# Side-chain replacements in a minibinder for GfcB

Target, the group 4 capsule polysaccharide lipoprotein GfcB (YjbF) from Insolitispirillum peregrinum: MVISRRAFLAPLSGLMLSGCLSDNLQRLGRASEIITGNSGQAYDPQQARQLPYASMDVKLGISMQSLVILASVEGETLHWLTADKVTLSTRQGRVMATSGFPEDLLKTLPWGDDPILQRSPARGQTLRQIDLHYRSLYGLVVESDWEEQGLETVDTYGEVRTLNKVVERCRCRRFDWDFENTFWRDQRGFVWHSVQYFSPTAPPLQMRILKPYQG

Starting binder, a 68-residue helical design: MSLYELYKEELEAVKDVLKNFLEKIGVSEEEINSINDGLEEALKEAPENYSEIIEVARKIFIEAQKRQ

Co-folded model of the target and the binder:
């Protein structure tokens, strides 16, 4: 098999099928219509949690919040869809890939264990490999230094939770890219809230679970 | 620009990360140099195999972690 830079096309194929994408866009459109009515917010979180879909709130940098729904599951990977036809692919709350941004995260491959994926203590250093649409860069290694910063009370849309704040300080040496991901996990390691970077040219994604996927 | 030159900077970063980690866990400089020279020679000989070369680096890292 010839090895090439074709890996960036793989995240799109799972959701580019016209029937699956159209059905999920209709589902998201109906959900948005039901919950949109709050003049100070894009939607009513209480109503969104009552919908029969796993869902989360996503904000890109300083943009408005967007409701996203779980469109499909592939093994342990959850594919979330926005009304703008952007897809976020996550595992255990870590963003593994994106589709539909100008500069997508094409692939994430942990080198060994990852505290978020394993729901394990977040300490020491870990590595992961990423592929970026940005400049067509493949096989980049990201160094992560972990720090648990202790318990905080966090409002998770009508329920106040005590969550452990975990910071992942990341470095990609290829072009001197330093960034910081933050995860707020419960005692079982479930990520209710996070702030994650996916590309050197994009603002961070702020994500808050509205209705968790229940397997 | 040659395919080798396209991937050269990416591989240099990988080699730096491997060296930094392997030094911390006590791998000898001789073994680190052998690993990194091997990755470099593989890229020079067959730069189209960059994806496989990086997978070798990943496996080396994972195996080295088990030595801790």
């Amino acid at each position: 098999m010839v090895i090439s830079r074709r890996a960036f096309l793989a995240p799109l194929s799972g959701l580019m099928l016209s029937g699956c994408l159209s059905d999920n866009l209709q589902r998201l459109g109906r959900a948005s219509e039901i919950i949109t009515g709050n003049s100070g917010q894009a939607y009513d979180p209480q109503q969104a949690r009552q919908l029969p879909y796993a869902s989360m709130d996503v904000k890109l940098g300083i943009s408005m919040q967007s409701l996203v729904i779980l469109a499909s599951v592939e093994g342990e990977t959850l594919h979330w869809l926005t009304a703008d036809k952007v897809t976020l692919s996550t595992r255990q709350g870590r963003v593994m890939a994106t589709s539909g941004f100008p500069e997508d995260l094409l692939k994430t491959l942990p080198w060994g264990d990852d505290p978020i994926l394993q729901r394990s203590p977040a300490r020491g250093q870990t590595l992961r490999q990423i592929d970026l649409h940005y400049r067509s860069l493949y096989g980049l290694v990201v160094e992560s230094d972990w720090e648990e910063q202790g318990l905080e009370t966090v409002d998770t849309y009508g329920e106040v939770r005590t969550l452990n704040k975990v910071v992942e300080r990341c470095r990609c040496r290829r072009f001197d890219w330093d960034f910081e991901n933050t995860f707020w996990r419960d005692q079982r390691g479930f990520v209710w809230h996070s702030v994650q970077y996916f590309s050197p040219t994009a603002p961070p994604l702020q994500m808050r679970i509205l209705k968790p996927y229940q397997g | 620009m040659s395919l080798y030159e396209l991937y050269k900077e990416e591989l240099e970063a990988v080699k730096d990360v491997l060296k930094n980690f392997l030094e911390k866990i006590g791998v000898s400089e001789e073994e680190i140099n052998s690993i990194n020279d091997g990755l470099e020679e593989a890229l020079k000989e067959a730069p189209e195999n960059y994806s496989e070369i990086i997978e070798v680096a990943r496996k080396i890292f994972i195996e080295a972690q088990k030595r801790q």

The binder lays helices 1 and 3 against target strands carrying Leu109, Leu127, Gln129 and Val141, bordered by loops carrying Trp111, Arg173 and Arg174. All structures and binding effects here are computed estimates, and none has been tested by experiment.

Each candidate is compared with the template, the best design so far. Replacements are always in the binder, and residues numbered above 100 always belong to the target.

## Leu6→Phe, Leu18→Lys and Glu55→Met

Leu6 has no steady target contact, while Leu18 grazes Trp111 and Glu55 grazes Leu109. Replacing them with Phe, Lys and Met is predicted to be very damaging. Phe6 brushes Ser136, Lys18 packs on Trp111, Met55 on Leu109 and Phe21 on Leu127, but Tyr50 loses its hydrogen bond to the Gly139 backbone. A charge at the formerly hydrophobic position 18 may cost more than the added packing returns.

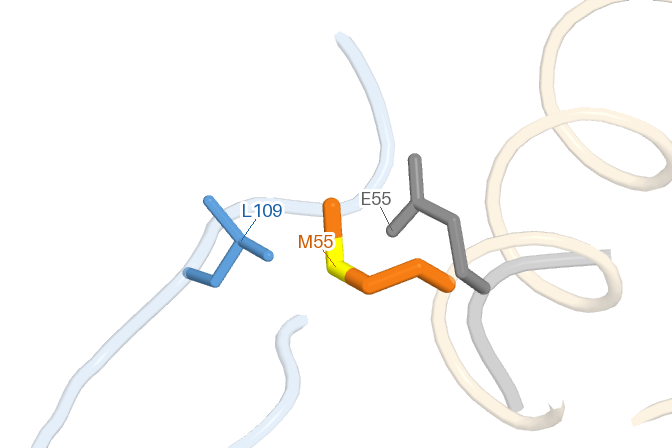
Glu55→Met beside target Leu109, with the old side chain gray, the new one orange and target residues blue. Here and below, any dashes link polar atoms that lie close in one sampled model; a bond that most other predictions lack is treated as absent in the text.

## Leu6→Thr and Glu10→Phe

Thr replaces the noncontacting Leu6, and Phe replaces Glu10, which packs on Arg174 and forms a salt bridge with it. The pair is expected to hurt badly. No reliable binding pose emerges, plausibly because Phe cannot supply the negative charge that complements Arg174.

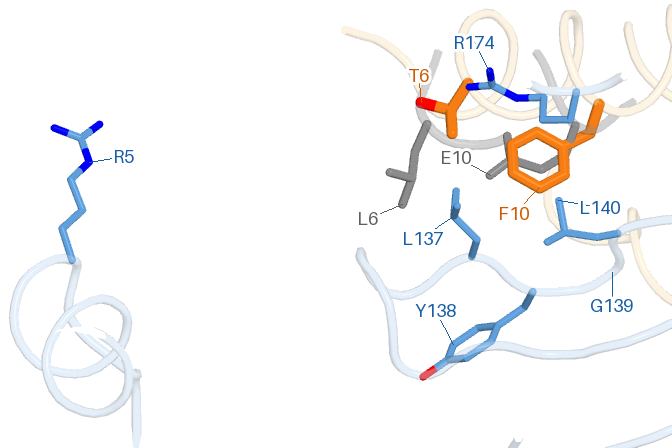
Glu10→Phe and Leu6→Thr near target Tyr138, Leu140 and Arg174.

## Glu9→Asp and Val17→His

Glu9, also salt-bridged to Arg174, shortens to Asp. His replaces Val17, which sits against Leu127, Val141, Glu143 and Arg173. Together they are predicted to be highly damaging. The binder shifts, leaving His17 on Thr126 and Leu127 and Asp9 only skimming Arg173. Tyr7 gains Arg174 and Glu10 gains Val141, but Tyr50 loses its Gly139 hydrogen bond. A polar ring may fit poorly in valine's space.

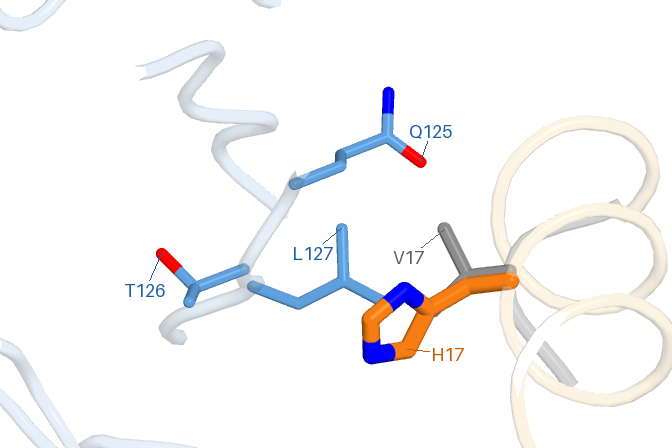
Val17→His with target Gln125, Thr126 and Leu127, the old binder overlaid on the new pose.

## Leu6→Val, Glu40→Asp and Ser51→Tyr

Val, Asp and Tyr replace residues that make no steady target contact, one in each helix. The set is predicted to be tolerated, with no real gain, and the template stays. Only Tyr51 reaches the target, brushing Gln129 and Asp131, so these changes are probably too peripheral to matter.

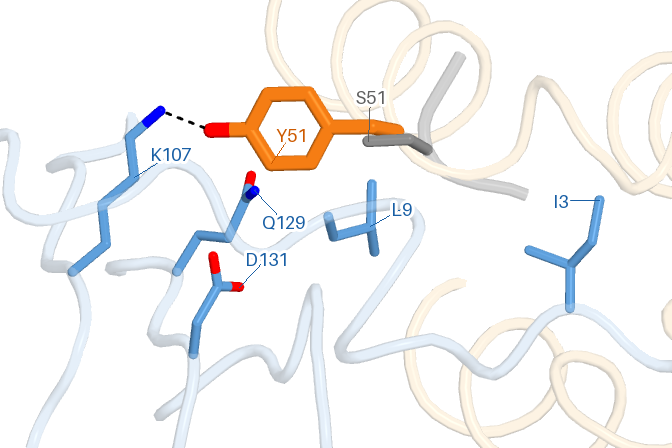
Ser51→Tyr near target Gln129 and Asp131.

## Glu10→Asp and Phe61→Leu

Both side chains shrink: Glu10, paired with Arg174, becomes Asp, and Phe61, resting on Trp111 and Leu127, becomes Leu. This is expected to help, and the candidate becomes the template. Both new residues keep those contacts. The pose shifts, bringing Ile54 and Ala57 onto Trp111 and Phe21 onto Gln125. Smaller side chains of similar chemistry may let the helices settle closer, though neither replacement can be credited alone.

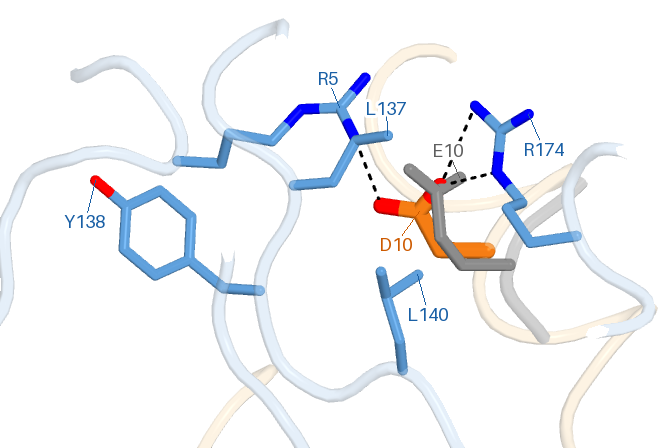
Glu10→Asp near target Tyr138, Leu140 and Arg174.

## Tyr7→Val and Val17→Met

Tyr7, without a steady contact, becomes Val, while Val17, on Leu127, Val141, Glu143 and Arg173, becomes Met. The predicted damage is large. In a shifted pose, Met17 lies along Gln125, Thr126 and Leu127, and Val7 grazes Arg174. Tyr50 gains packing on Gly139, but Leu61 leaves Leu127. Methionine is nonpolar, so its resemblance to histidine here suggests a problem of size.

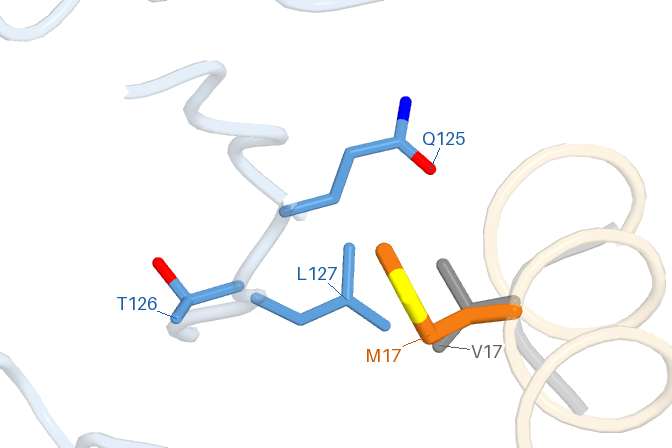
Val17→Met with target Gln125, Thr126 and Leu127, the old binder overlaid on the new pose.

## Leu61→Trp and Gln65→Asn

Trp replaces Leu61 against Trp111 and Leu127, and Asn replaces Gln65, which hydrogen-bonds to the Trp111 backbone. This combination is expected to hurt severely. Trp61 makes its own bond to that backbone and extends its packing to Gln125 and Thr126, but Asn65 has no steady contact. The binder moves, parting Phe21 from Gln125 and Ile54 from Trp111. The indole may prop the interface open, while Asn seems too short.

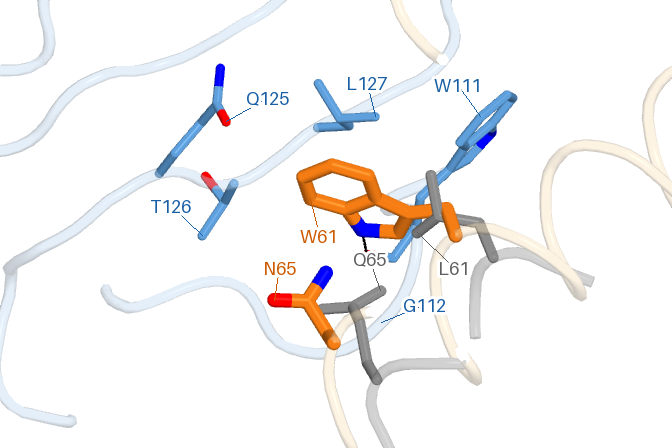
Leu61→Trp and Gln65→Asn with target Trp111, Gly112, Gln125, Thr126 and Leu127.

## Glu9→Pro and Tyr50→Arg

Glu9 trades its Arg174-pairing side chain for Pro, and Tyr50, lightly touching Tyr138 and Gly139, becomes Arg. Binding is predicted to suffer greatly. The pose changes, putting Pro9 on Trp111 and Gly139, while Arg50 finds no steady partner and Ala57 leaves Trp111. Proline may distort helix 1, and added positive charge may suit this arginine-bearing site poorly.

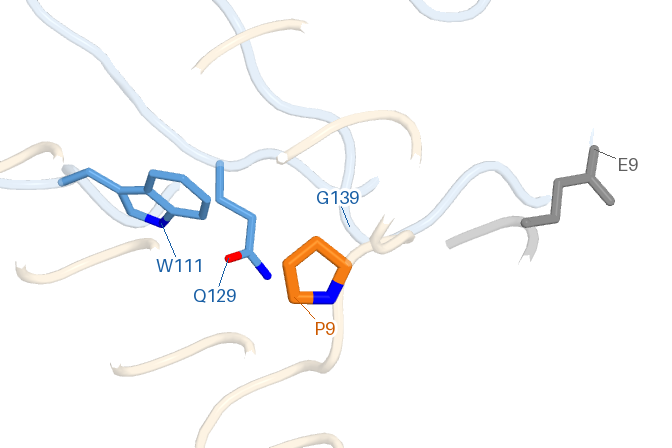
Glu9→Pro with target Trp111, Gln129 and Gly139, the old binder overlaid on the new pose.

## Val17→His and Arg58→Ile

His takes Val17's place against Leu127, Val141, Glu143 and Arg173. Ile replaces Arg58, which packs on Leu109 and Trp111 and hydrogen-bonds to the Pro110 backbone. These replacements are predicted to be strongly damaging. His17 again lands on Thr126 and Leu127 in a shifted pose, and Ile58 retains only Trp111. Although Tyr50 gains packing on Gly139, Phe21 leaves Gln125 and Leu61 leaves Leu127. Crowding at 17 and lost reach at 58 could both contribute.

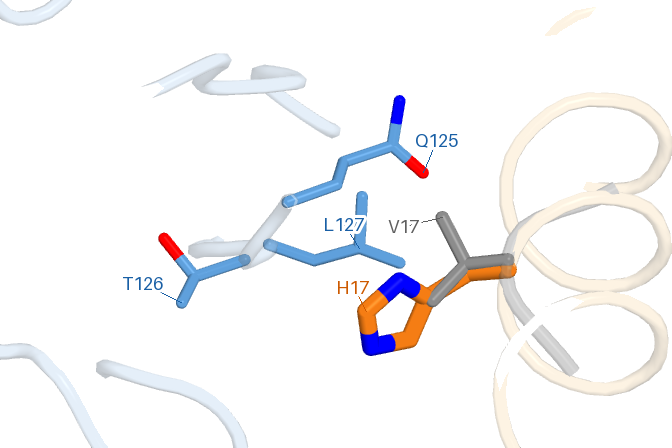
Val17→His beside target Gln125, Thr126 and Leu127, the old binder overlaid on the new pose.

## Leu6→Ile, Phe21→His and Ser51→Asp

Leu6 and Ser51, neither steadily touching the target, become Ile and Asp. Phe21, packed on Gln125 and Leu127, becomes His. The combination is predicted to be advantageous and is carried forward as the template. As the pose adjusts, Ile6 reaches Arg174 and His21 hydrogen-bonds to the Gln125 backbone, while Asp51 stays free. A polar ring may suit this accessible stretch of backbone, although its contribution is not isolated.

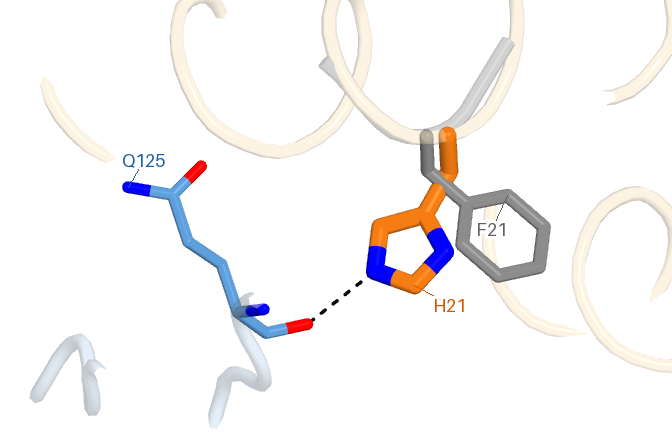
Phe21→His with target Gln125, the old binder overlaid on the new pose.

## Leu61→Trp and Ile62→Gln

Leu61, on Trp111 and Leu127, becomes Trp, and its neighbor Ile62, on Gly112, becomes Gln. The pair is expected to hurt. Trp61 bonds to the Trp111 backbone and packs on Trp111 and Thr126, while Gln62 only grazes Trp111. Hydrogen bonds appear from Asp10 to Val141, Asn20 to Gln125 and Tyr50 to Gly139, but those from His21 to Gln125 and Gln65 to Asp113 disappear. The new bonds apparently fail to repay the disturbed fit.

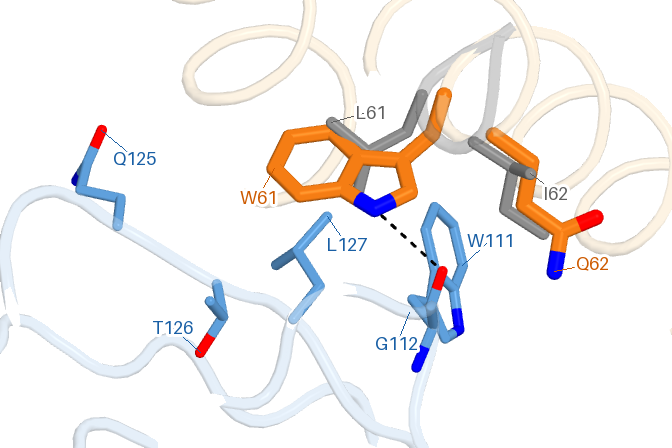
Leu61→Trp and Ile62→Gln with target Trp111, Gly112, Thr126 and Leu127.

## Val17→Tyr and Ile54→Lys

Val17, now on Gln125 and Leu127, grows to Tyr, and Ile54, on Trp111, becomes Lys. Heavy damage is predicted. Tyr17 spans Trp111, Thr126 and Leu127, Lys54 keeps Trp111 and bonds to the Gly139 backbone, and Arg58 packs on Leu109. However, Val14 loses Val141, Leu61 loses Trp111 and His21 loses its Gln125 bond. Bulk at 17 again seems to displace neighboring contacts.

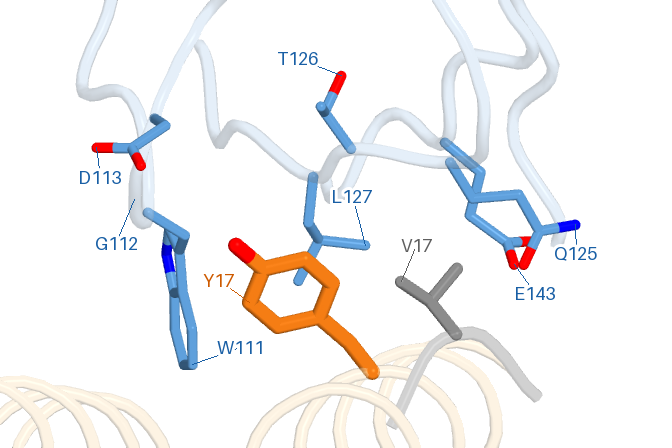
Val17→Tyr with target Trp111, Gln125, Thr126 and Leu127.

## Glu9→Gln, Val14→Tyr and Asn20→Leu

Gln replaces Glu9 on Arg173, Tyr replaces Val14 amid Trp111, Leu127 and Val141, and Leu replaces Asn20, which skims Gln125. The set is expected to hurt greatly, and the binder cannot be placed with confidence. Tyrosine probably overfills valine's hydrophobic niche, though the charge lost at 9 may also matter.

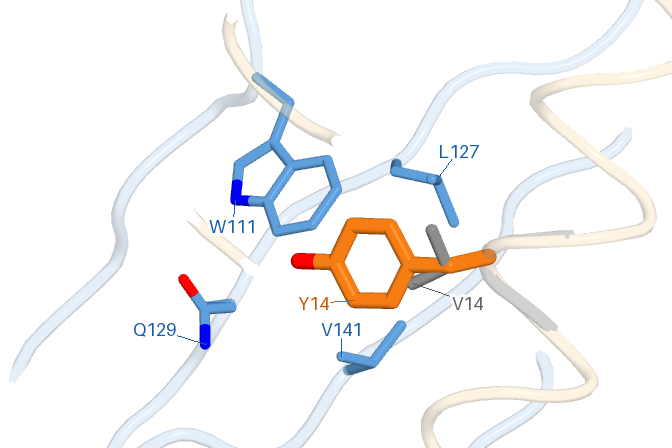
Val14→Tyr with target Trp111, Leu127, Gln129 and Val141, the candidate overlaid on the template's pose.

## Ala13→Gln and Ala57→Asn

Ala13 packs on Arg173 and Ala57 lightly touches Trp111. Changing them to Gln and Asn is predicted to be severely damaging. No dependable pose results, suggesting that at least one of these positions has little room for a larger, polar side chain.

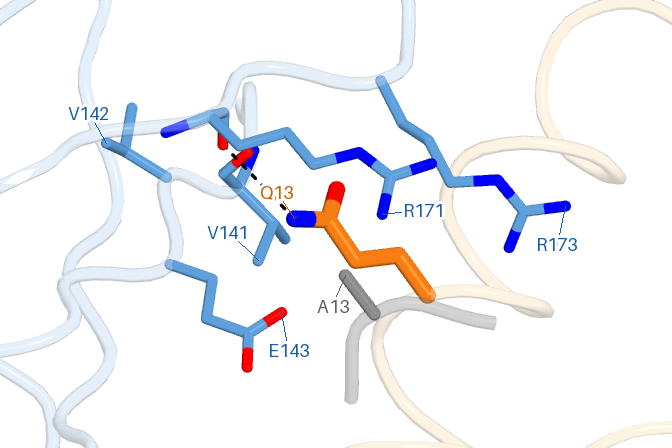
Ala13→Gln near target Val141, Glu143 and Arg173.

## Glu9→Asp and Ile54→Met

Glu9, against Arg173, shortens to Asp, while Ile54, against Trp111, becomes Met. This is expected to help, making the candidate the new template. Both keep their partners, and Tyr50 now packs on Gly139 and hydrogen-bonds to its backbone and to Arg174. Flexible methionine may ease that fit. Asp9's presence here also points toward His17 as the earlier liability, although the templates differ.

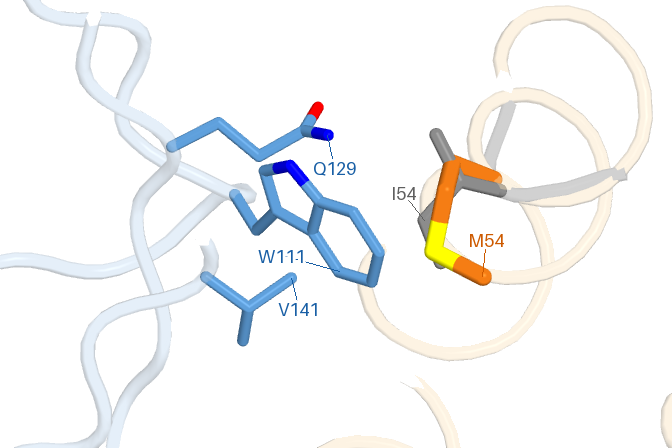
Ile54→Met with target Trp111, Gln129 and Val141, the old binder overlaid on the new pose.

## Val14→Leu and Asn49→Asp

Leu replaces Val14 among Trp111, Leu127 and Val141, and Asp replaces Asn49, a loop residue with no steady contact. The prediction is for major damage. Asp49 remains free, and Leu14 holds only Trp111. Arg58 leaves Leu109, and Gln65 loses its bond to the Trp111 backbone. Even one extra carbon may be too much at 14.

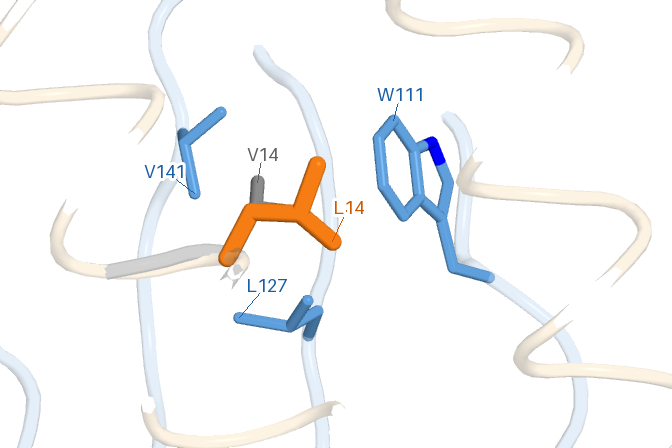
Val14→Leu with target Trp111, Leu127 and Val141.

## Glu52→Asn, Met54→Leu and Gln65→Asn

The noncontacting Glu52 becomes Asn, and Met54, on Trp111, becomes Leu. Asn also replaces Gln65, which packs on Gly112 and Asp113 and bonds to the Trp111 and Asp113 backbones. These changes are predicted to be damaging. Asn52 stays free, Leu54 adds Gln129 and Val17 gains Glu143, but Asn65 merely rests on Asp113. Leu61 leaves Leu127 and Ile62 leaves Gly112. Asparagine again appears too short to secure the loop.

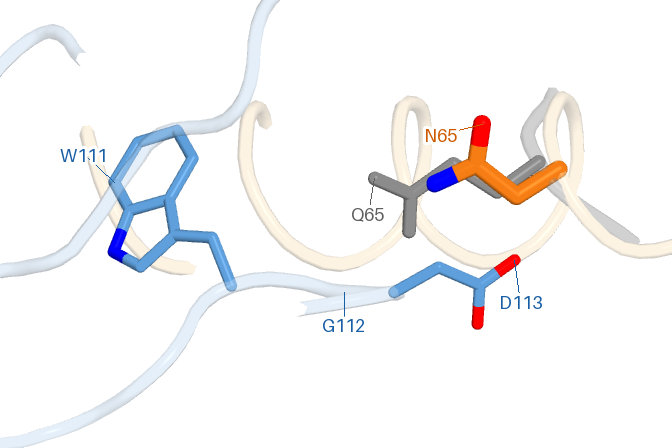
Gln65→Asn with target Trp111, Gly112 and Asp113.

## Glu52→Tyr and Val56→Met

Tyr and Met replace Glu52 and Val56, helix 3 residues without steady target contacts. Both together are predicted to be tolerated, with essentially no change, so the template is retained. Neither engages the target, which probably explains the neutral result.

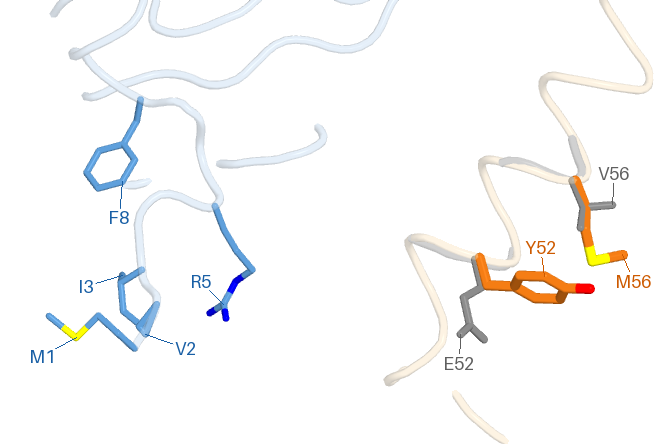
Glu52→Tyr and Val56→Met with target Met1, Val2, Ile3, Arg5 and Phe8.

## The final template

The best design is predicted to bind far better than the start and has a confidently modeled interface. It carries Leu6→Ile, Glu9→Asp, Glu10→Asp, Phe21→His, Ser51→Asp, Ile54→Met and Phe61→Leu.

Final sequence: MSLYEIYKDDLEAVKDVLKNHLEKIGVSEEEINSINDGLEEALKEAPENYDEIMEVARKILIEAQKRQ

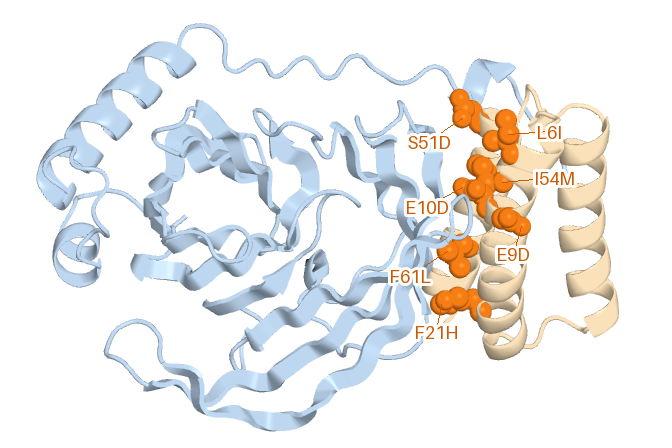
The final complex, with the target pale blue, the binder pale orange and side chains that differ from the start as orange spheres.

## What the predictions favor

The target's Trp111, Leu127 and Val141 form a hydrophobic center that favors compact or flexible nonpolar binder residues: Val14, Val17, Met54, Ala57 and Leu61. Beside it, the target's Arg173 and Arg174 favor acids. The binder's Asp10 pairs with Arg174 and Asp16 with Arg173, while Asp9 and the small Ala13 pack on Arg173 and Tyr7 on Arg174.

Around the rim, the models favor side chains that reach the target's backbone: His21 to Gln125, Tyr50 to Gly139, and Gln65 to Trp111 and Asp113. The binder's long Arg58 covers Leu109 and Trp111, and Ile62 rests on Gly112.

The predictions argue against enlarging binder positions 13, 14, 17 or 57, placing Trp at 61 or Pro at 9, removing the acid at 10 and shortening Gln65. Positions 40, 51, 52 and 56 appear permissive. Because replacements always come in groups, each single-position preference remains an inference.